# Side-chain substitutions in a nanobody directed at FlhG

Target, the flagellar biosynthesis protein FlhG: MKTNIPRIVAVSSGKGGVGKTNFVVNIALVFRSMQKRVLLMDADIGLSNIDIMFGVAPKYNIKHLLSGEKSIKDIIVKTSEGIDIIPASSGIRELTQLSYGQKMKIIEELENIDKNYDIFLIDTGAGISDNVTFFCSAAHDTIVIVTPEPTSIADAYALIKVLYKEYGEQNFRIVVNSVRNHKEAKETFKKLSMVTERFLGISIDWLGELPYDEKIKEAVISQKPYITLYPTSEFSKKLAEIAKQFLKIEVDLLKGGMQFFLKKALNK

Starting nanobody (VHH), numbered sequentially along the chain: QLQLVESGGGLVQAGGSMRLSCAASGSIRGDLEGWHRQAPGKQRELVAAILDQLTILDDSVKGRFTISRDNTKNTVYLQMNSLKVEDTAVYYCARTTTGGSRRPYWGQGTQVTVSS

Predicted complex (target, then binder):
């Protein structure tokens, strides 16, 4: 029986501005420091931010893959930090909603490289869209980033509801970001848990919390990942704890390989 | 001991507005409160919920309905604008108290009928 497939992780949020992309970039580096081979896909297609955070200027992106001009191996960017990136196109609004054929092209190309990686991180767009639900339903795990703001909690609930009711996803890992203290993080999680239990009848899983840190903006301006600049900060220590806890979670290997999960999501 | 009493239902033409109220006898704090509805032959469904400043609206009513709470009157309101025939249902308020059994208390329901 084949067991050498990457763990596919979708990272999503109910609304923009919750720190999702910063989380994805930096947890990828934590996984890399744990000797994991990491592929990072910027699936916020049309509004690219990951290349900026790594300070790279990709020559090709997902647009060239979808047109057939380049293969997936041609568009992958290797960073000096040891993370491989599939960059998104920027400024092209019609690519924010992928067609069936475009999704099939992505699946076919990913199959050619899936054995090169241990972890495949997908930074989805914010909110609820066809692309977001496609990637989340295809993943082994969905990490949902939420903040203490009531609108963030409500939008996270709406995302979880769609994924559960329309796509059958039941495994939701919650990271509470931008917290002042542990009490605020736990209160945020409790509110989301109450509404998901009451109205959906499902449990959500606490994965961890991350403190508010004003230096995150400094890292973006410097075009370097936060953890590279501030490796011993409270944020970085908490992020490492999240990565360790995440890797302890057993994955249901009966879901099969990347091609199987992504094609199954398309037939929804 | 705790009683939830809905009021404000009735007949309204499509496109109209209506405000439902749910008053509670007794003291309840920090509770998850909401409105559900049940159309003939259908299951009871969540319409709106409020927990502190967190509000949740079903997609079918988003942009048309608003839920709010008046703590001084211990009353939860559902403001319904741009009503459609499909909104016709018995509307129930519900409240889940902090701690205890966590089973919701339900009101008796109030009929809302939207005519074409």
């Amino acid at each position: 029986m084949k067991t050498n497939i990457p763990r596919i992780v979708a990272v999503s949020s109910g609304k923009g501005g919750v720190g999702k992309t910063n989380f994805v970039v930096n947890i990828a580096l934590v996984f890399r420091s744990m000797q994991k081979r990491v592929l990072l896909m910027d699936a916020d297609i049309g509004l690219s931010n990951i290349d900026i955070m790594f300070g790279v200027a990709p020559k090709y992106n997902i647009k060239h893959l979808l047109s057939g001009e380049k293969s997936i191996k041609d568009i992958i960017v290797k960073t000096s930090e040891g993370i491989d990136i599939i960059p998104a196109s920027s400024g092209i609004r019609e690519l924010t909603q992928l067609s069936y054929g475009q999704k099939m092209k992505i699946i076919e190309e990913l199959e050619n490289i899936d054995k090169n990686y241990d972890i495949f991180l997908i930074d989805t767009g914010a909110g609820i869209s066809d692309n977001v639900t496609f990637f989340c339903s295809a993943a082994h795990d969905t990490i949902v980033i939420v903040t203490p703001e009531p609108t963030s909690i409500a939008d996270a609930y709406a995302l979880i509801k769609v994924l559960y009711k329309e796509y059958g996803e039941q495994n939701f890992r919650i990271v509470v970001n931008s917290v002042r203290n542990h009490k605020e993080a736990k209160e945020t999680f409790k509110k989301l848990s109450m509404v998901t239990e009451r109205f959906l009848g499902i449990s959500i899983d606490w994965l961890g919390e991350l403190p508010y840190d004003e230096k995150i903006k400094e890292a973006v301006i410097s075009q370097k990942p936060y953890i590279t600049l501030y490796p011993t900060s409270e944020f970085s220590k908490k992020l490492a704890e999240i990565a360790k806890q995440f890797l302890k979670i057993e994955v249901d290997l009966l879901k099969g390989g990347m091609q199987f999960f992504l094609k199954k999501a398309l037939n929804k | 001991q705790l009683q939830l009493v809905e009021s404000g239902g009735g007949l309204v033409q499509a496109g109209g507005s209506m405000r439902l109220s749910c008053a509670a006898s007794g003291s309840i704090r920090g509770d998850l409160e909401g409105w559900h509805r049940q159309a003939p032959g259908k299951q009871r469904e969540l319409v709106a919920a409020i927990l502190d400043q967190l509000t949740i609206l079903d997609d079918s009513v988003k942009g048309r309905f608003t839920i709010s709470r008046d703590n001084t009157k211990n009353t939860v309101y559902l403001q319904m604008n741009s009503l459609k025939v499909e909104d016709t249902a018995v509307y129930y308020c519900a409240r889940t108290t902090t701690g205890g059994s966590r089973r919701p208390y339900w009101g008796q329901g109030t009929q809302v009928t939207v005519s074409s």

All structures and binding outcomes described here were computed, and none was measured.

## 1. P104T

The first candidate, carrying P104T in CDR3, ranked better than the starting nanobody and became the current lead. Proline had rested against R198 of the target, whereas threonine only grazed it. A thinner contact did not explain the gain, although removing the rigid proline may have let the loop settle more comfortably.

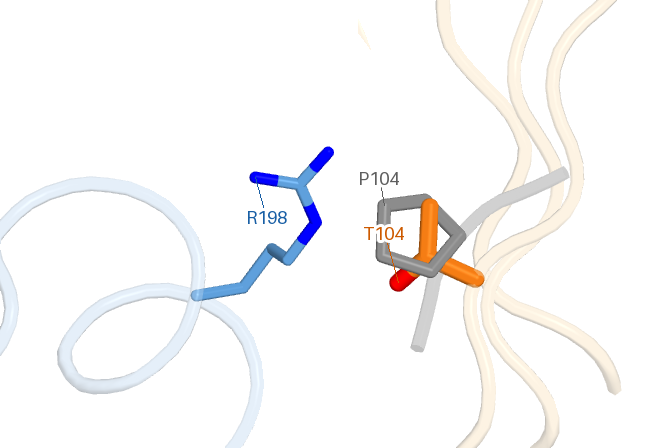
P104T beside target R198, with the old side chain in gray, the new one in orange and the target residue in blue. In every panel, a dashed line is a polar contact in that particular model; only those that persist from model to model count as bonds in the text.

## 2. R103Q

With R103Q at the neighboring CDR3 position, predicted binding was essentially unchanged. Neither arginine nor glutamine made a lasting contact with FlhG, which suggested that the positive charge here mattered little. The substitution was not kept.

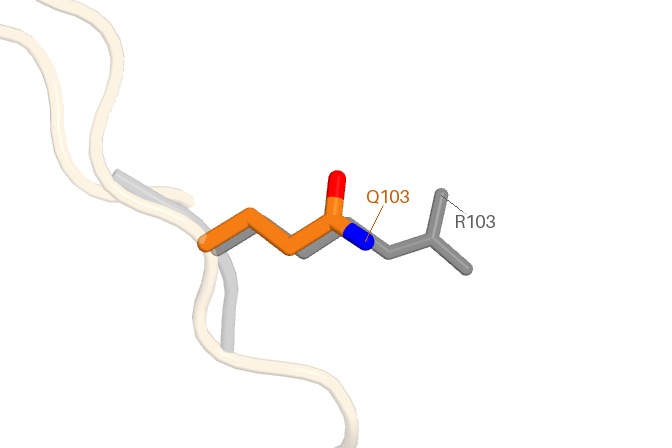
R103Q, with no target residue near enough to be drawn.

## 3. R102E

The charge reversal R102E, also in CDR3, was predicted to weaken binding and was set aside. Arginine had formed a salt bridge with target E197 and lain against target M194, while glutamate held no steady contact. The short acidic side chain probably lacked the reach of arginine, and it would be repelled by E197.

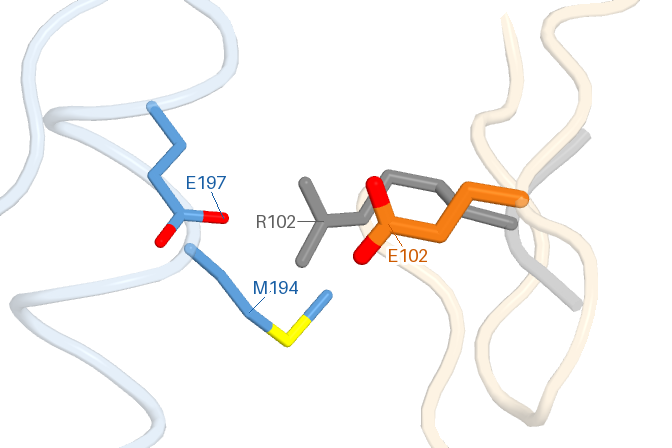
R102E with target M194 and E197.

## 4. T97V

A candidate with T97V in CDR3 was inferior to the current lead by the score. Threonine had only brushed target M194, and valine made no persistent contact. In addition, the adjacent binder residue T96 lost its hydrogen bond to target R198. Exchanging a hydroxyl for a methyl group may therefore have acted indirectly, by shifting the loop.

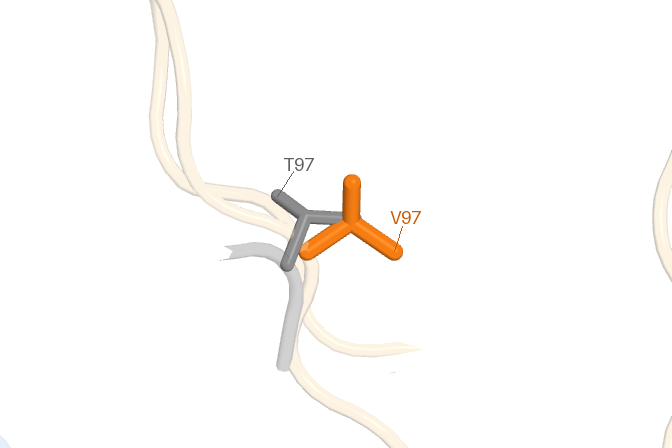
T97V, with no target residue within drawing distance.

## 5. L32V

Predicted binding was greatly reduced by L32V in CDR1. Leucine had fitted against M194, V195, R198 and F199, a largely nonpolar patch on a helical stretch of the target. With valine, the nanobody could not be placed on FlhG with confidence. The likely inference was that hydrophobicity alone was insufficient, and that the shorter, β-branched side chain could not fill the space.

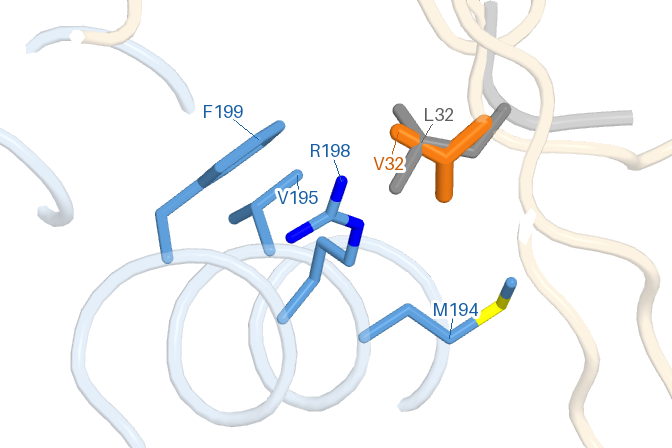
L32V with target M194, V195, R198 and F199.

## 6. E33M

The CDR1 substitution E33M improved predicted binding and joined P104T in the current lead. Neither glutamate nor methionine touched the target consistently, so the contacts offered no explanation. An effect on the nanobody's own packing or charge was possible.

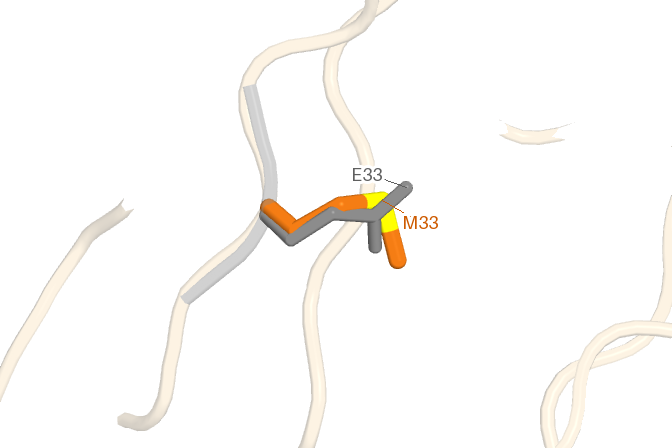
E33M, with no target residue close enough to appear.

## 7. L51T

The candidate bearing L51T in CDR2 ranked far worse than the current lead. Leucine had packed against target K191 and M194, and the threonine variant gave no reliable model of the complex. Methionine and the hydrocarbon stem of lysine both offer nonpolar surface, which a small polar residue presumably could not cover.

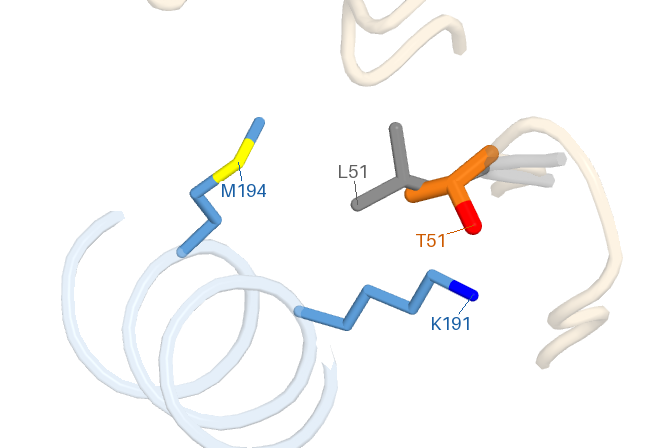
L51T with target K191 and M194.

## 8. L32F

Enlarging the CDR1 leucine through L32F left the ranking about where it was. In the current lead, leucine contacted target M194, R198 and F199; phenylalanine kept M194 and R198 but traded F199 for V195. Elsewhere, binder L46 reached target R198, binder I56 reached target F199, and binder T98 gained a backbone hydrogen bond with target K190. The site appeared to accommodate a larger hydrophobe, but the added contacts brought no net advantage, and leucine was retained.

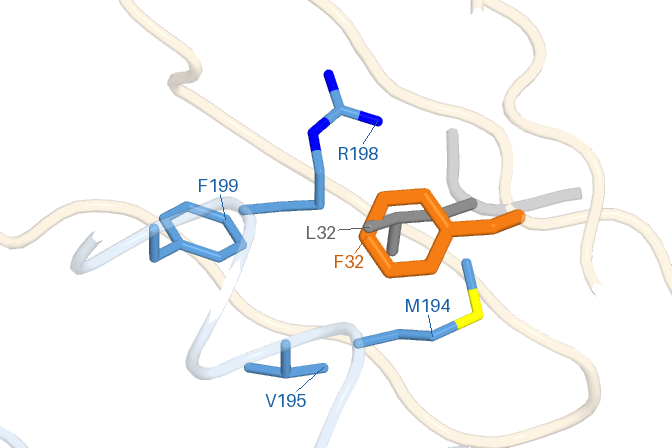
L32F with target M194, V195, R198 and F199.

## 9. T96Y

T96Y in CDR3 was predicted to strengthen binding, and it was carried forward with P104T and E33M. Threonine had touched target M194 and R198 and hydrogen-bonded to the latter. Tyrosine instead lay against R198 and F199, while binder L32 and R102 also lost contact with target M194. An aromatic ring pairs well with both arginine and phenylalanine, and this broad packing plausibly outweighed the losses.

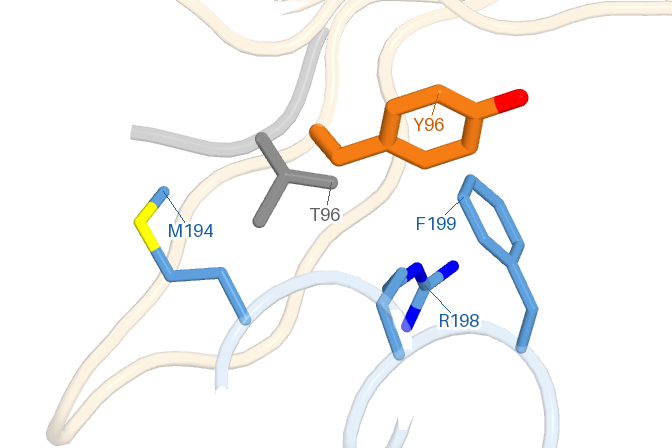
T96Y with target M194, R198 and F199.

## 10. A49M

By the score, the candidate with A49M in CDR2 was far inferior to the current lead. Alanine had touched target F199, and methionine extended to Y157 and V195 as well. Binder D52 and I56 gained packing against target K191 and V195, respectively, but the salt bridge from binder D58 to target K161 disappeared. The extra bulk may have wedged the surfaces out of register, at a cost that the new contacts did not repay.

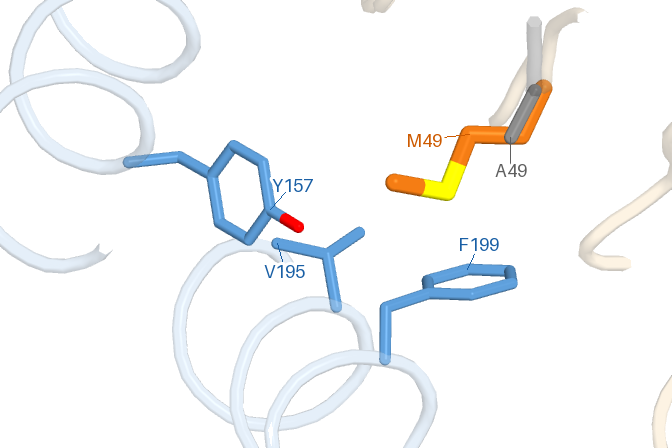
A49M with target Y157, V195 and F199.

## 11. Q53D

The CDR2 substitution Q53D made no appreciable difference to predicted binding and was not adopted. Aspartate preserved the contact that glutamine had made with target P150 and added a salt bridge to target K191. That lysine was already paired with binder D52, so a second carboxylate may have had little to contribute.

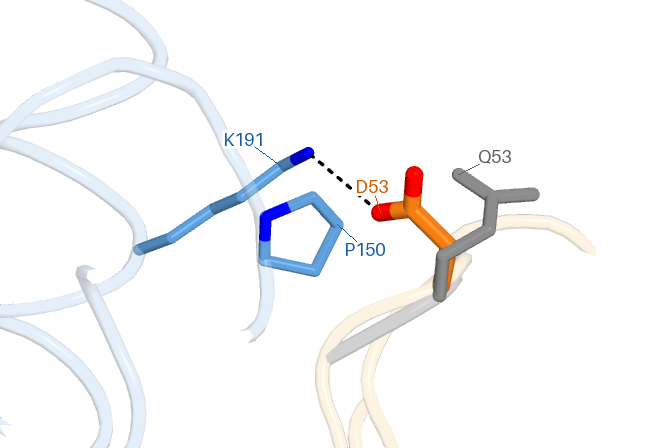
Q53D with target P150 and K191.

## 12. L54V

A candidate with L54V in CDR2 ranked about level with the current lead, which stayed in place. Leucine had contacted target I153, A154 and K191; valine kept the first two and met P150 instead of K191. Binder D52 gained packing against K191, and binder I56 exchanged target A154 for V195. These small adjustments apparently compensated for the shorter side chain.

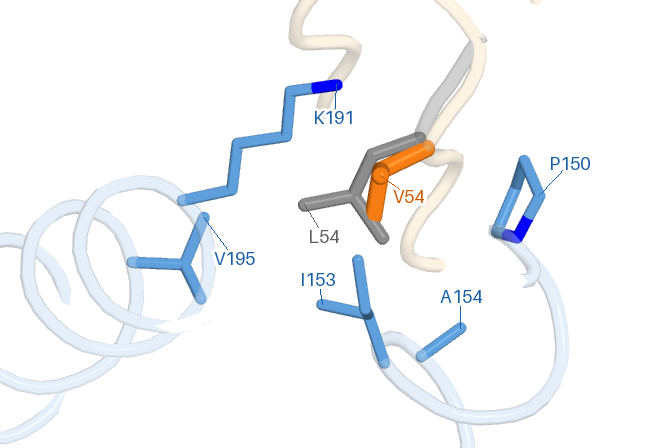
L54V with target P150, I153, A154, K191 and V195.

## 13. D52S

Predicted binding fell sharply with D52S in CDR2. Aspartate had formed a salt bridge with target K191, whereas the neutral serine had no stable partner on FlhG. Taken with Q53D, this suggested that one well-placed negative charge at that lysine was important and a second was redundant.

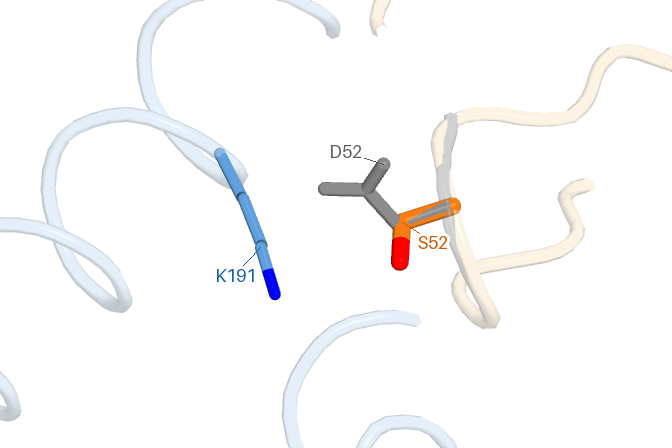
D52S with target K191.

## 14. L32D

L32D in CDR1 was predicted to weaken binding severely. Leucine had sat against target R198 and F199, while aspartate made only glancing contact with M194. The disturbance extended to CDR2, where binder L51 left target K191 and M194 for V195, and binder D52 lost its salt bridge to K191. Burying a carboxylate against this nonpolar patch was probably too costly, even with an arginine nearby.

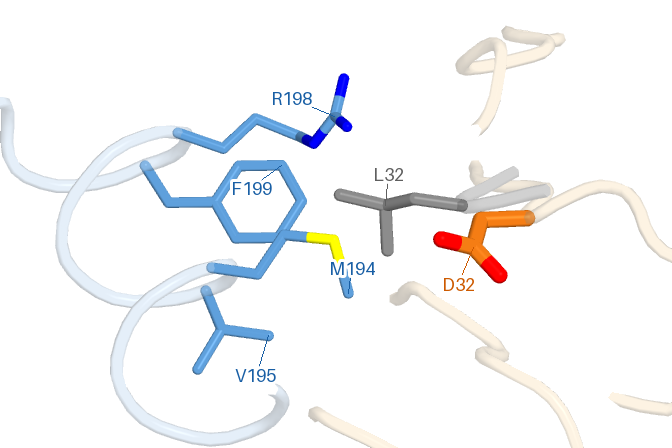
L32D with target M194, V195, R198 and F199.

## 15. Y96Q

With Y96Q in CDR3, the candidate ranked far worse than the current lead. Glutamine stayed against target R198 and hydrogen-bonded to it, but lacked the contact that tyrosine had made with F199. New packing of binder D52 against target K191 did not compensate. Threonine and glutamine had thus each offered a hydrogen bond to R198 and each ranked below tyrosine, which pointed to ring packing as the more valuable interaction.

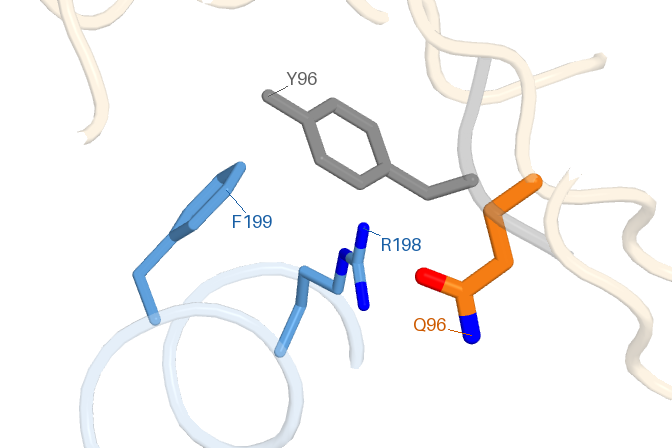
Y96Q with target R198 and F199.

## The final design and the preferences of FlhG

The best design overall combined E33M, T96Y and P104T. It ranked far better than the starting nanobody, and its interface was modelled with confidence.

Final nanobody: QLQLVESGGGLVQAGGSMRLSCAASGSIRGDLMGWHRQAPGKQRELVAAILDQLTILDDSVKGRFTISRDNTKNTVYLQMNSLKVEDTAVYYCARYTTGGSRRTYWGQGTQVTVSS

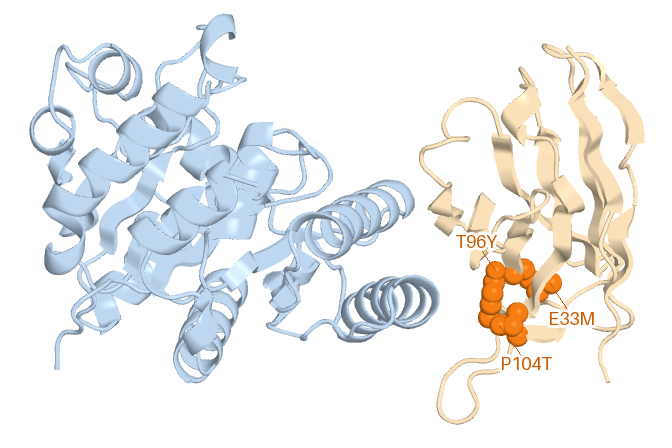
The whole final complex, with FlhG in pale blue, the nanobody in pale orange and the side chains that differ from the start as orange spheres.

In this model, the nanobody spanned two helical stretches of FlhG. Along the first, binder Q53, L54 and I56 together covered target P150, I153, A154 and Y157, and binder D58 paired with K161. Along the second, binder L51 and D52 engaged target K191, binder L51 and T98 met M194, and binder L32, L46, A49 and Y96 surrounded F199. Binder T104 now hydrogen-bonded to target R198. Binder R102 hydrogen-bonded to the backbone of target E197, although it lay near the like charge of R198.

The predictions favored nonpolar side chains of the right size, supported by well-placed charges. On the binder, that meant leucine or phenylalanine at 32 and tyrosine at 96 for the patch around target R198 and F199, leucine at 51, and a small alanine at 49. They also favored aspartate at 52 opposite target K191, and arginine over glutamate at 102. Methionine at 33 and threonine at 97 and 104 were preferred for less evident reasons, while positions 53, 54 and 103 tolerated the substitutions tried. The changes to avoid, by these predictions, were short or polar residues at 32 and 51, added bulk at 49, loss of the acid at 52, and exchange of the ring at 96 for a hydrogen bond.